The target is an O-methyltransferase from Chloroflexota, possibly a single domain of it: MDENIRTQIDQYISALYAPEDDALQQIRHAPQQHDMPAIAIAAHEGRLLQMLALSVNAKKIVEIGTLAGYSGTWLARMLPPGGVLYTVEKSSKHAEVARQSFEQAGLSNRVEVLQGDAHDILQKLAASGPYDFVFIDADKTAYAMYLNWAADNLRPGGMVAAHNALRGGRVLAPQSDDDRAMAAFNRVLAEHPQLESTIIAVGDGMAIGIKKR

The starting design is a 71-residue minibinder: MLKKYTAVLKDKDGNLVDIEEYNYGDPYAAYRKAAEDFDDPAVLEIEVYENGKPISILYKKDDELYQKTLN

Backbone model:
């Protein structure tokens, strides 16, 4: 498909199904006010993520990789009363920006930003499981570890989603360590004994796995 | 509406590593694409242009990515 046409389709979908309100726009622009990279997922990817979480009736969600809180906002907005998003962020600066983002969006009572090393935080989160939905959008070389954590800590029928699964097509001919890590992750996901899985070819690829019953 | 984005990839000394061109509907798609170019360890700074106008600089410092807006 022509890249120009792909972009127009993405814009068409975003305009109809993923319009950004003022809060989402403020969160998308927050990185630029704080010397943070402005690399949040696209609006239509955020809506897809929200629809995936809705499809499993998610009430307890873990997100690995918070940045300024853009994807977390899409996820937290679908939570039912009493639901919670735990979002894990290594950077104290990014975590503080994200907390401000969630407060400005009116989501502080639904979101807990957990700043620190993901290995340590996930170990603690395991005690509060099981979870309904896990979203992975962080350091690519650790994705297989995050996947195994999700498989162990999801309830039967729960879902894990991972962003950036296709690396702009470079998973077909990896050129970097991150490309190789994602190609390896895709094979681990496809063969994972606890998960039914696929990749949704939207944006840069959203890999998903559903915990077997 | 699509706009033309140019990413100028530079090393630690400011020497040209590569130039890439994209067509996207907004600058955030260009920033996401440019951020992936830091997978090449030779790349430490990327100037991003929108329709020929410089709009941002992404750079890596202490293994962490930063972005500065140009106005």
């Amino acid at each position: 498909m022509d890249e120009n046409i792909r972009t127009q389709i993405d814009q068409y979908i975003s305009a109809l199904y993923a319009p950004e309100d003022d809060a989402l726009q403020q969160i998308r622009h927050a990185p630029q006010q704080h010397d943070m990279p402005a690399i949040a997922i696209a609006a239509h990817e955020g809506r897809l993520l929200q629809m995936l979480a809705l499809s499993v009736n998610a009430k307890k969600i873990v997100e690995i990789g918070t940045l300024a809180g853009y994807s977390g906002t899409w996820l937290a907005r679908m939570l039912p009363p009493g639901g919670v998003l735990y979002t894990v962020e290594k950077s104290s600066k990014h975590a503080e920006v994200a907390r401000q983002s969630f407060e400005q969006a009116g989501l502080s009572n639904r979101v807990e930003v957990l700043q620190g090393d993901a290995h340590d935080i996930l170990q603690k989160l395991a005690a509060s499981g099981p979870y309904d939905f896990v979203f992975i959008d962080a350091d690519k070389t650790a994705y297989a570890m995050y996947l195994n954590w999700a498989a162990d800590n999801l309830r039967p029928g729960g879902m894990v989603a991972a962003h950036n699964a296709l690396r702009g097509g470079r998973v077909l001919a990896p050129q970097s360590d991150d490309d190789r890590a994602m190609a390896a992750f895709n094979r681990v996901l496809a063969e994972h004994p606890q998960l039914e899985s696929t990749i949704i070819a939207v944006g840069d690829g959203m890999a998903i796995g559903i915990k077997k019953r | 509406m699509l706009k033309k984005y140019t990413a100028v990839l530079k090393d630690k000394d400011g020497n040209l590593v590569d130039i890439e061109e994209y067509n996207y509907g907004d600058p955030y798609a260009a920033y996401r694409k440019a951020a992936e170019d830091f997978d090449d360890p030779a790349v430490l700074e990327i100037e991003v242009y929108e329709n020929g106008k410089p709009i941002s600089i992404l750079y890596k410092k202490d293994d962490e990515l930063y972005q500065k807006t140009l106005n």

The site spans the target's helical residues N4 to Q11 and R28 to Q32, a loop from D35 to A42, and a charged patch that includes R167, R170, D178 and D179. The binder meets it with its first helix, fifth strand and N-terminal loop. All structures and binding outcomes here come from computer prediction, with no bench measurement. Mutations are always in the binder, and each candidate is made from, and compared with, the best design so far, the incumbent.

What happens with L2->N/Y28->N? The binder's L2, in the N-terminal loop, rests on target N4 and T7. Its helical Y28 lies against target R28, H29 and A38 and hydrogen-bonds to H29 and Q32. The candidate ranks far worse, with no reliable docking. Two small polar side chains probably cannot replace the lost packing.

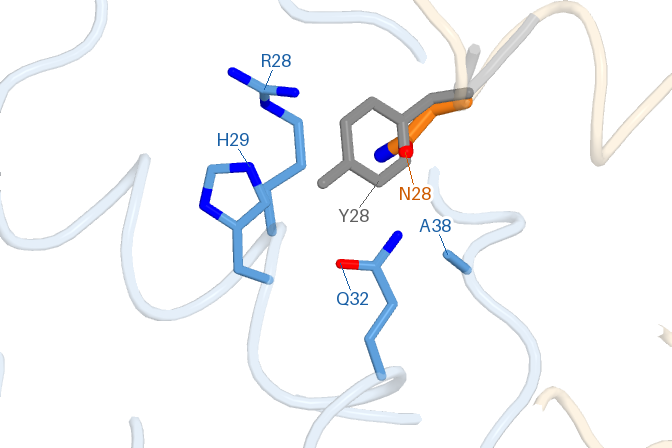
Y28->N beside target R28, H29, Q32 and A38, with the old side chain gray, the new one orange and the target blue. Only one of the repeated predictions is pictured each time, with dashes for its possible hydrogen bonds; the discussion ignores those that don't recur across predictions.

How does L2->V/E64->A fare? L2 contacts target N4 and T7, while E64, on the fifth strand, has no lasting partner on the target. Predicted affinity falls, and the binder's placement becomes uncertain. Valine may be too short to reach, though E64->A could share the blame.

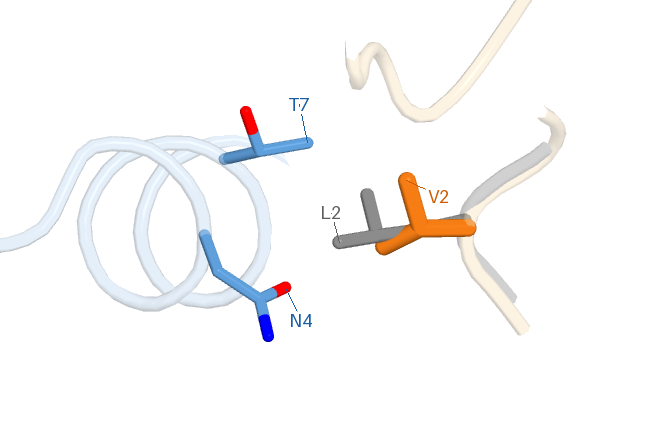
L2->V near target N4 and T7, overlaid on the incumbent's pose.

What about Y28->H/D39->R? Besides Y28, this replaces the helix's D39, which forms a salt bridge with target R167 and a hydrogen bond with S176, close to the acidic D178 and D179. The pair is expected to hurt greatly, and no dependable complex emerges. Arginine might suit those acids but would repel R167, and histidine offers a smaller, more polar ring.

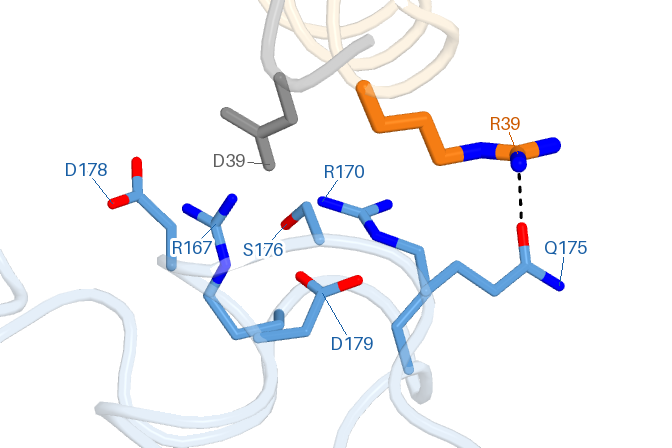
D39->R among target R167, R170, S176, D178 and D179.

What does G25->L/Y28->N/L65->W do? G25, in a loop, grazes target T7 and Q11, Y28 covers R28, H29 and A38, and the fifth strand's L65 leans on P37. Predicted affinity decreases sharply, leaving no trustworthy pose. Y28->N is the likeliest suspect, since it also appeared in the first candidate.

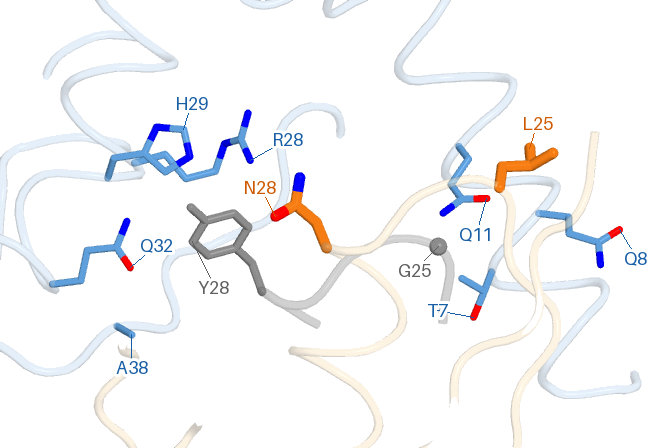
Y28->N and G25->L with target T7, Q8, Q11, R28, H29 and A38.

How does E36->M compare? The helix's E36 hydrogen-bonds to target N164 and pairs with R170, but sits near the negative D204. This mutation is predicted to stabilize the complex and is carried forward. Methionine lies against target R167 and R170. Shedding the repulsion and packing along the arginines apparently outweigh the lost polar bonds.

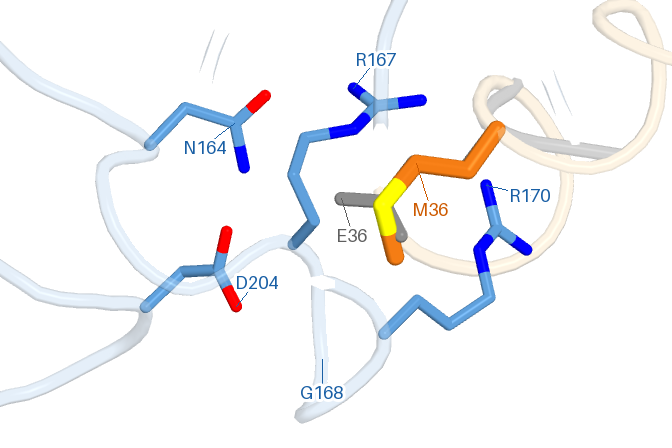
E36->M among target N164, R167, R170 and D204.

What follows from Y28->F/Y66->H? Y28 still packs against target R28, H29 and A38, with a hydrogen bond to H29, while Y66, on the fifth strand, brushes D35 and P37. The candidate ranks better and becomes the incumbent. F28 keeps the packing without the hydrogen bond, H66 skims D35, and binder Q67 loses a backbone bond to D35. The hydroxyl at 28 seems dispensable, but these contacts do not explain the gain.

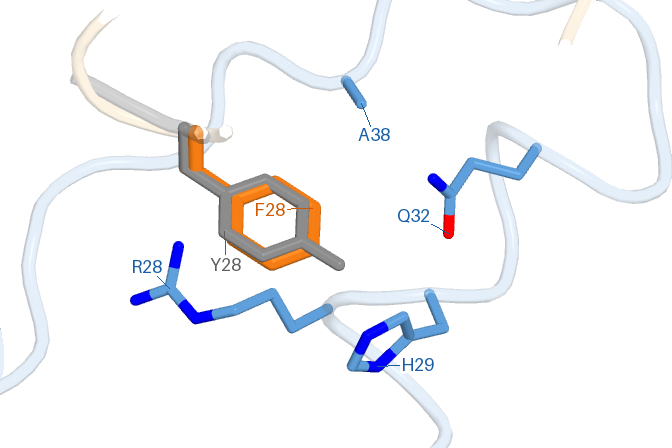
Y28->F beside target R28, H29, Q32 and A38.

What comes of Y31->N/K68->R? The helix's Y31 sits on target A38, and the fifth strand's K68 only grazes D35. Predicted affinity decreases. N31 hydrogen-bonds to the A38 backbone, R68 stays marginal, and binder T69 settles against target Q32, but binder R32 loses contact with A42. The new bond probably does not repay the lost packing.

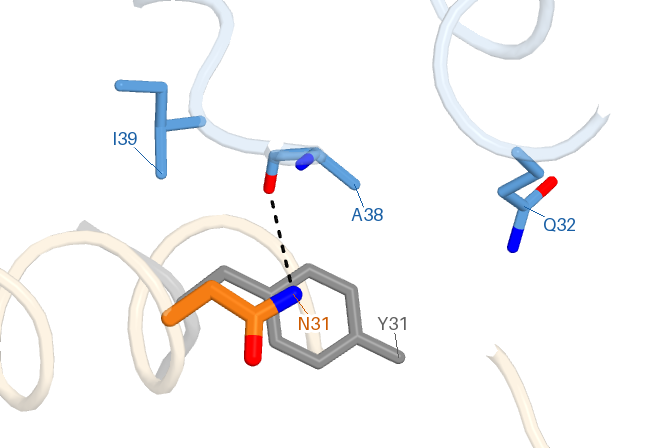
Y31->N near target Q32, A38 and I39.

And A35->E/Q67->L? The helix's A35 lightly touches target I39. Q67, on the fifth strand, lies on P37 and hydrogen-bonds to the A38 backbone. The result ranks far worse, without a credible pose. Leucine's side chain cannot hydrogen-bond, and glutamate may fit poorly beside the nonpolar I39.

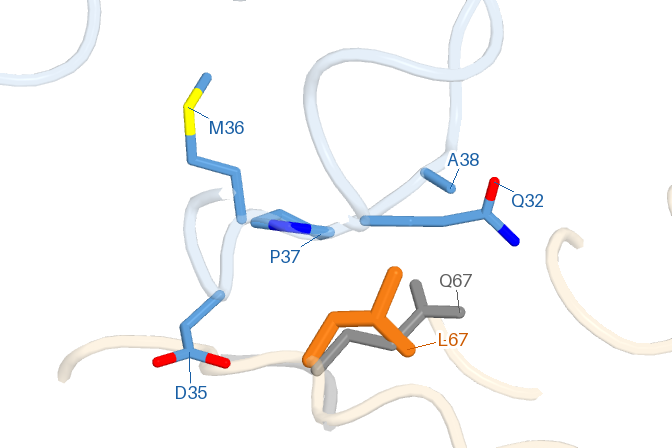
Q67->L near target Q32, P37 and A38, overlaid on the incumbent's pose.

Where does M1->H/D39->Y/Q67->W lead? The terminal M1 brushes target Q11, D39 now bridges both R167 and R170, and Q67 holds the A38 backbone. Together these are predicted to destabilize the complex severely, and its arrangement is unresolved. Bulky rings replace two polar anchors, and either loss might suffice.

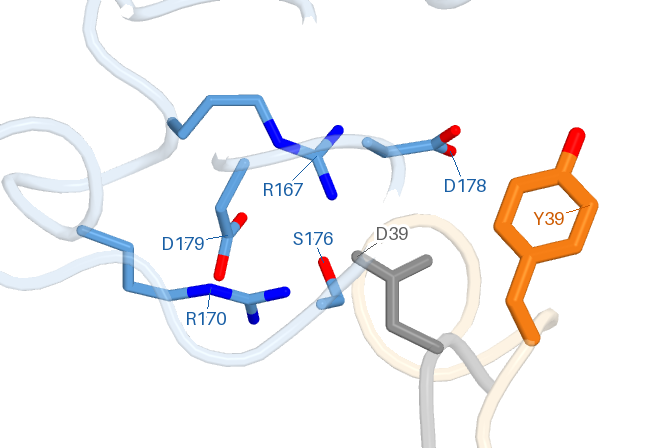
D39->Y near target R167, R170 and S176, overlaid on the incumbent's pose.

What is the effect of D39->A/K68->P? D39 engages target R167, R170 and S176, whereas K68 hardly meets D35. Predicted affinity falls steeply, with no reliable placement. Alanine gives up the salt bridges, and proline may distort the strand next to binder Q67.

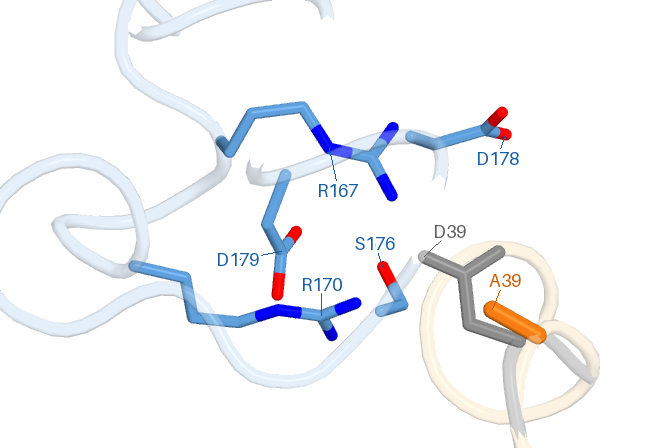
D39->A near target R167, R170 and S176, overlaid on the incumbent's pose.

How does L2->M/G25->Y turn out? L2 rests on target N4 and T7, and G25 just reaches T7 and Q11. Predicted affinity rises, so both mutations stay. M2 preserves leucine's contacts, while Y25 spreads across target T7, Q8 and Q11. That added surface is the likely benefit, although neither mutation is tried alone.

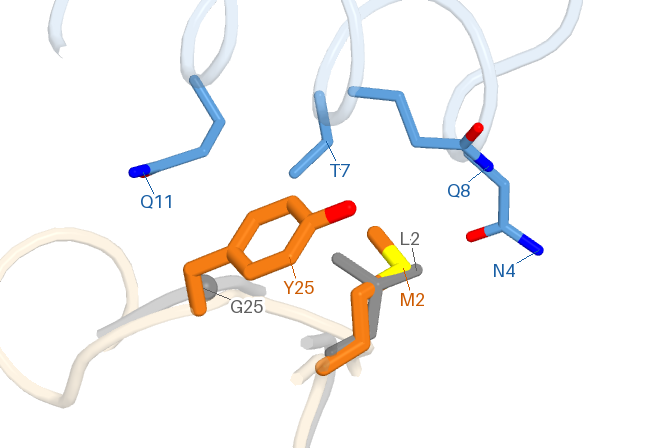
L2->M and G25->Y with target N4, T7, Q8 and Q11.

What about N23->A/H66->Y/Q67->R? N23, on the second strand, skims target N4 and T7, H66 skims D35, and Q67 contacts P37 and A38. This candidate ranks far worse and cannot be docked with confidence. Arginine can donate hydrogen bonds but may be too long for glutamine's place, and the other mutations may contribute.

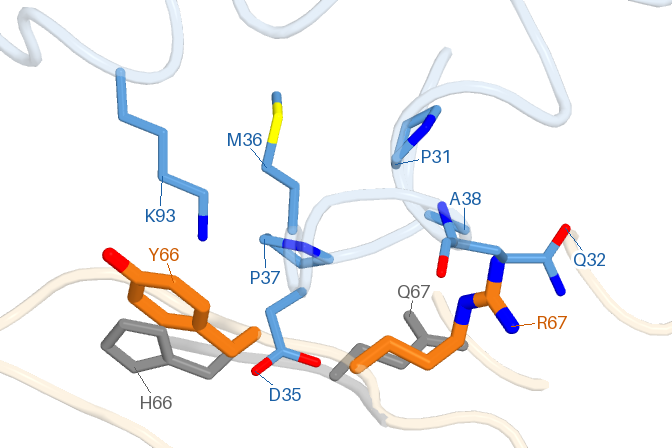
Q67->R and H66->Y near target D35, P37 and A38, overlaid on the incumbent's pose.

How does E20->P/H66->Y/T69->D do? E20, on the second strand, has no persistent target contact, while H66 and the fifth strand's T69 graze D35 and Q32 respectively. The combination is expected to hurt. P20 remains unengaged, Y66 brushes target D35 and P37, and D69 packs against Q32. These contacts show no clear cause, though proline may strain its strand.

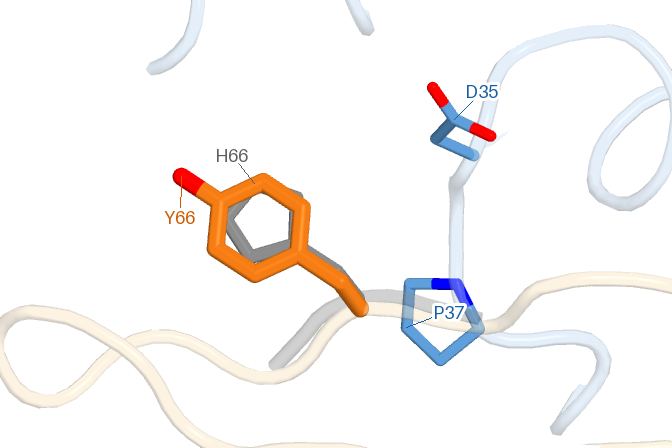
H66->Y beside target D35 and P37.

What happens with F28->K/D37->S/Q67->Y? F28 covers target R28, H29 and A38, the helix's D37 forms a salt bridge with R170, and Q67 bonds to the A38 backbone. Predicted affinity decreases greatly, and no convincing pose remains. Lysine puts positive charge beside target R28, but all three mutations disturb contacts, so the cause is unclear.

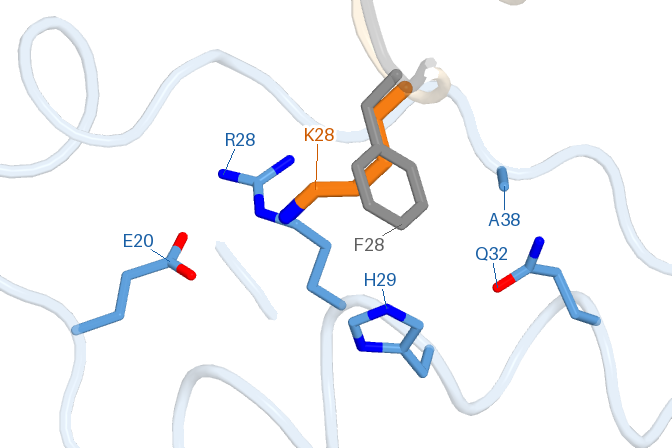
F28->K near target R28, H29 and A38, overlaid on the incumbent's pose.

What does F28->V/H66->F bring? F28 lies against target R28, H29 and A38, and H66 is at the edge of D35. The candidate ranks far worse, its binding position uncertain. Valine is nonpolar but probably too small to replace the ring, and phenylalanine offers D35 no hydrogen bond.

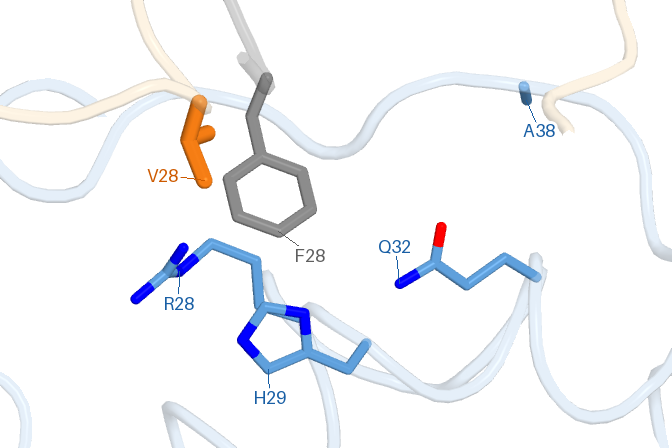
F28->V beside target R28, H29, Q32 and A38.

And M36->N/Q67->T? M36 packs along target R167 and R170, with a backbone hydrogen bond to R170, and Q67 spans P37 and A38. The pair is predicted to destabilize the complex strongly, yielding no dependable structure. Both replacements are shorter and may not reach their partners.

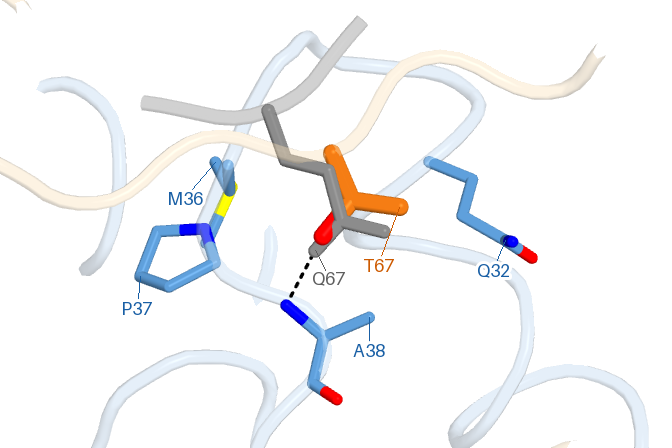
Q67->T near target Q32, M36, P37 and A38.

What does N51->D do? N51 sits in a binder loop with no stable target contact. Predicted affinity is essentially unchanged, and the incumbent stands. D51 also stays clear of the target, which probably explains the indifference.

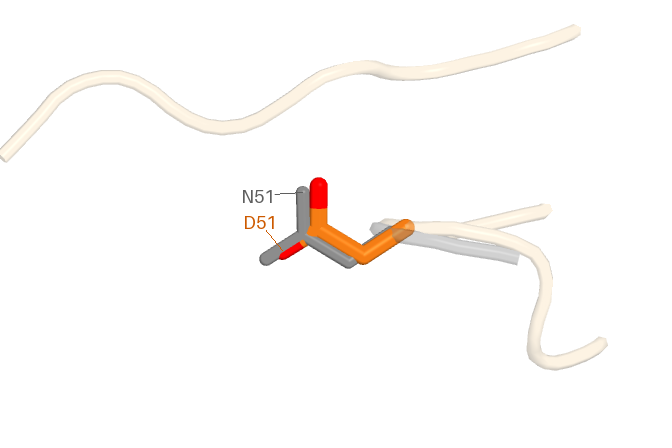
N51->D, with no target residue close enough to draw.

How does D40->N/N51->D/T69->P fare? The loop residues D40 and N51 have no regular target partners, and T69 grazes Q32. Predicted affinity increases, and all three mutations are kept. N40 and D51 remain unengaged, but P69 packs against target Q32, and binder S56 and Q67 gain hydrogen bonds to it. Binder K33 also no longer sits near the like-charged R170. Since N51->D alone changed little, the other two are likelier causes, perhaps through a better fit around Q32.

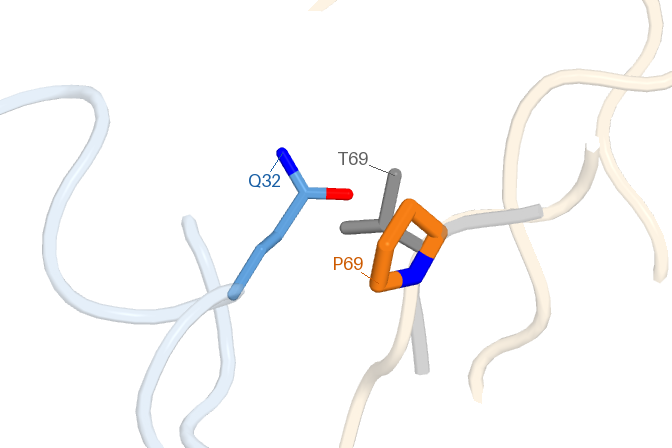
T69->P beside target Q32.

That candidate is the best overall and ranks far better than the start, with a confidently predicted interface. It carries L2->M/G25->Y/Y28->F/E36->M/D40->N/N51->D/Y66->H/T69->P: MMKKYTAVLKDKDGNLVDIEEYNYYDPFAAYRKAAMDFDNPAVLEIEVYEDGKPISILYKKDDELHQKPLN

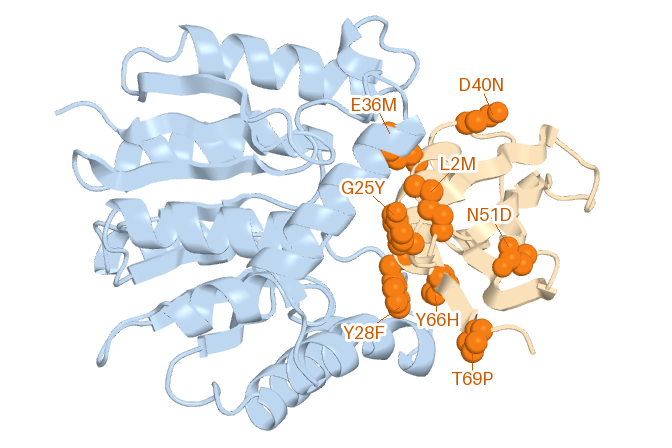
The final complex, with the target pale blue, the binder pale orange and side chains that differ from the start as orange spheres.

What does this target want from a binder? The predictions favor a phenylalanine or tyrosine ring at binder position 28, against target R28, H29 and A38, supported by Y31 on A38 and binder R32 along I39 to A42. At the target's R167 and R170, they favor methionine at 36 for packing, with aspartates at 37 and 39 for salt bridges. Binder M2 and Y25 cover the target's N-terminal helix. Glutamine at 67 bonds to the A38 backbone and joins binder S56 and P69 around target Q32, while binder Y59 and H66 hydrogen-bond to D35 in the final model.

The predictions disfavor small or charged residues at 28, glutamate at 36 near target D204, replacement of binder D39 or Q67, and probably short side chains at 2 and 31. Apart from position 36, these warnings rest on candidates with several mutations, so each position's share remains an inference.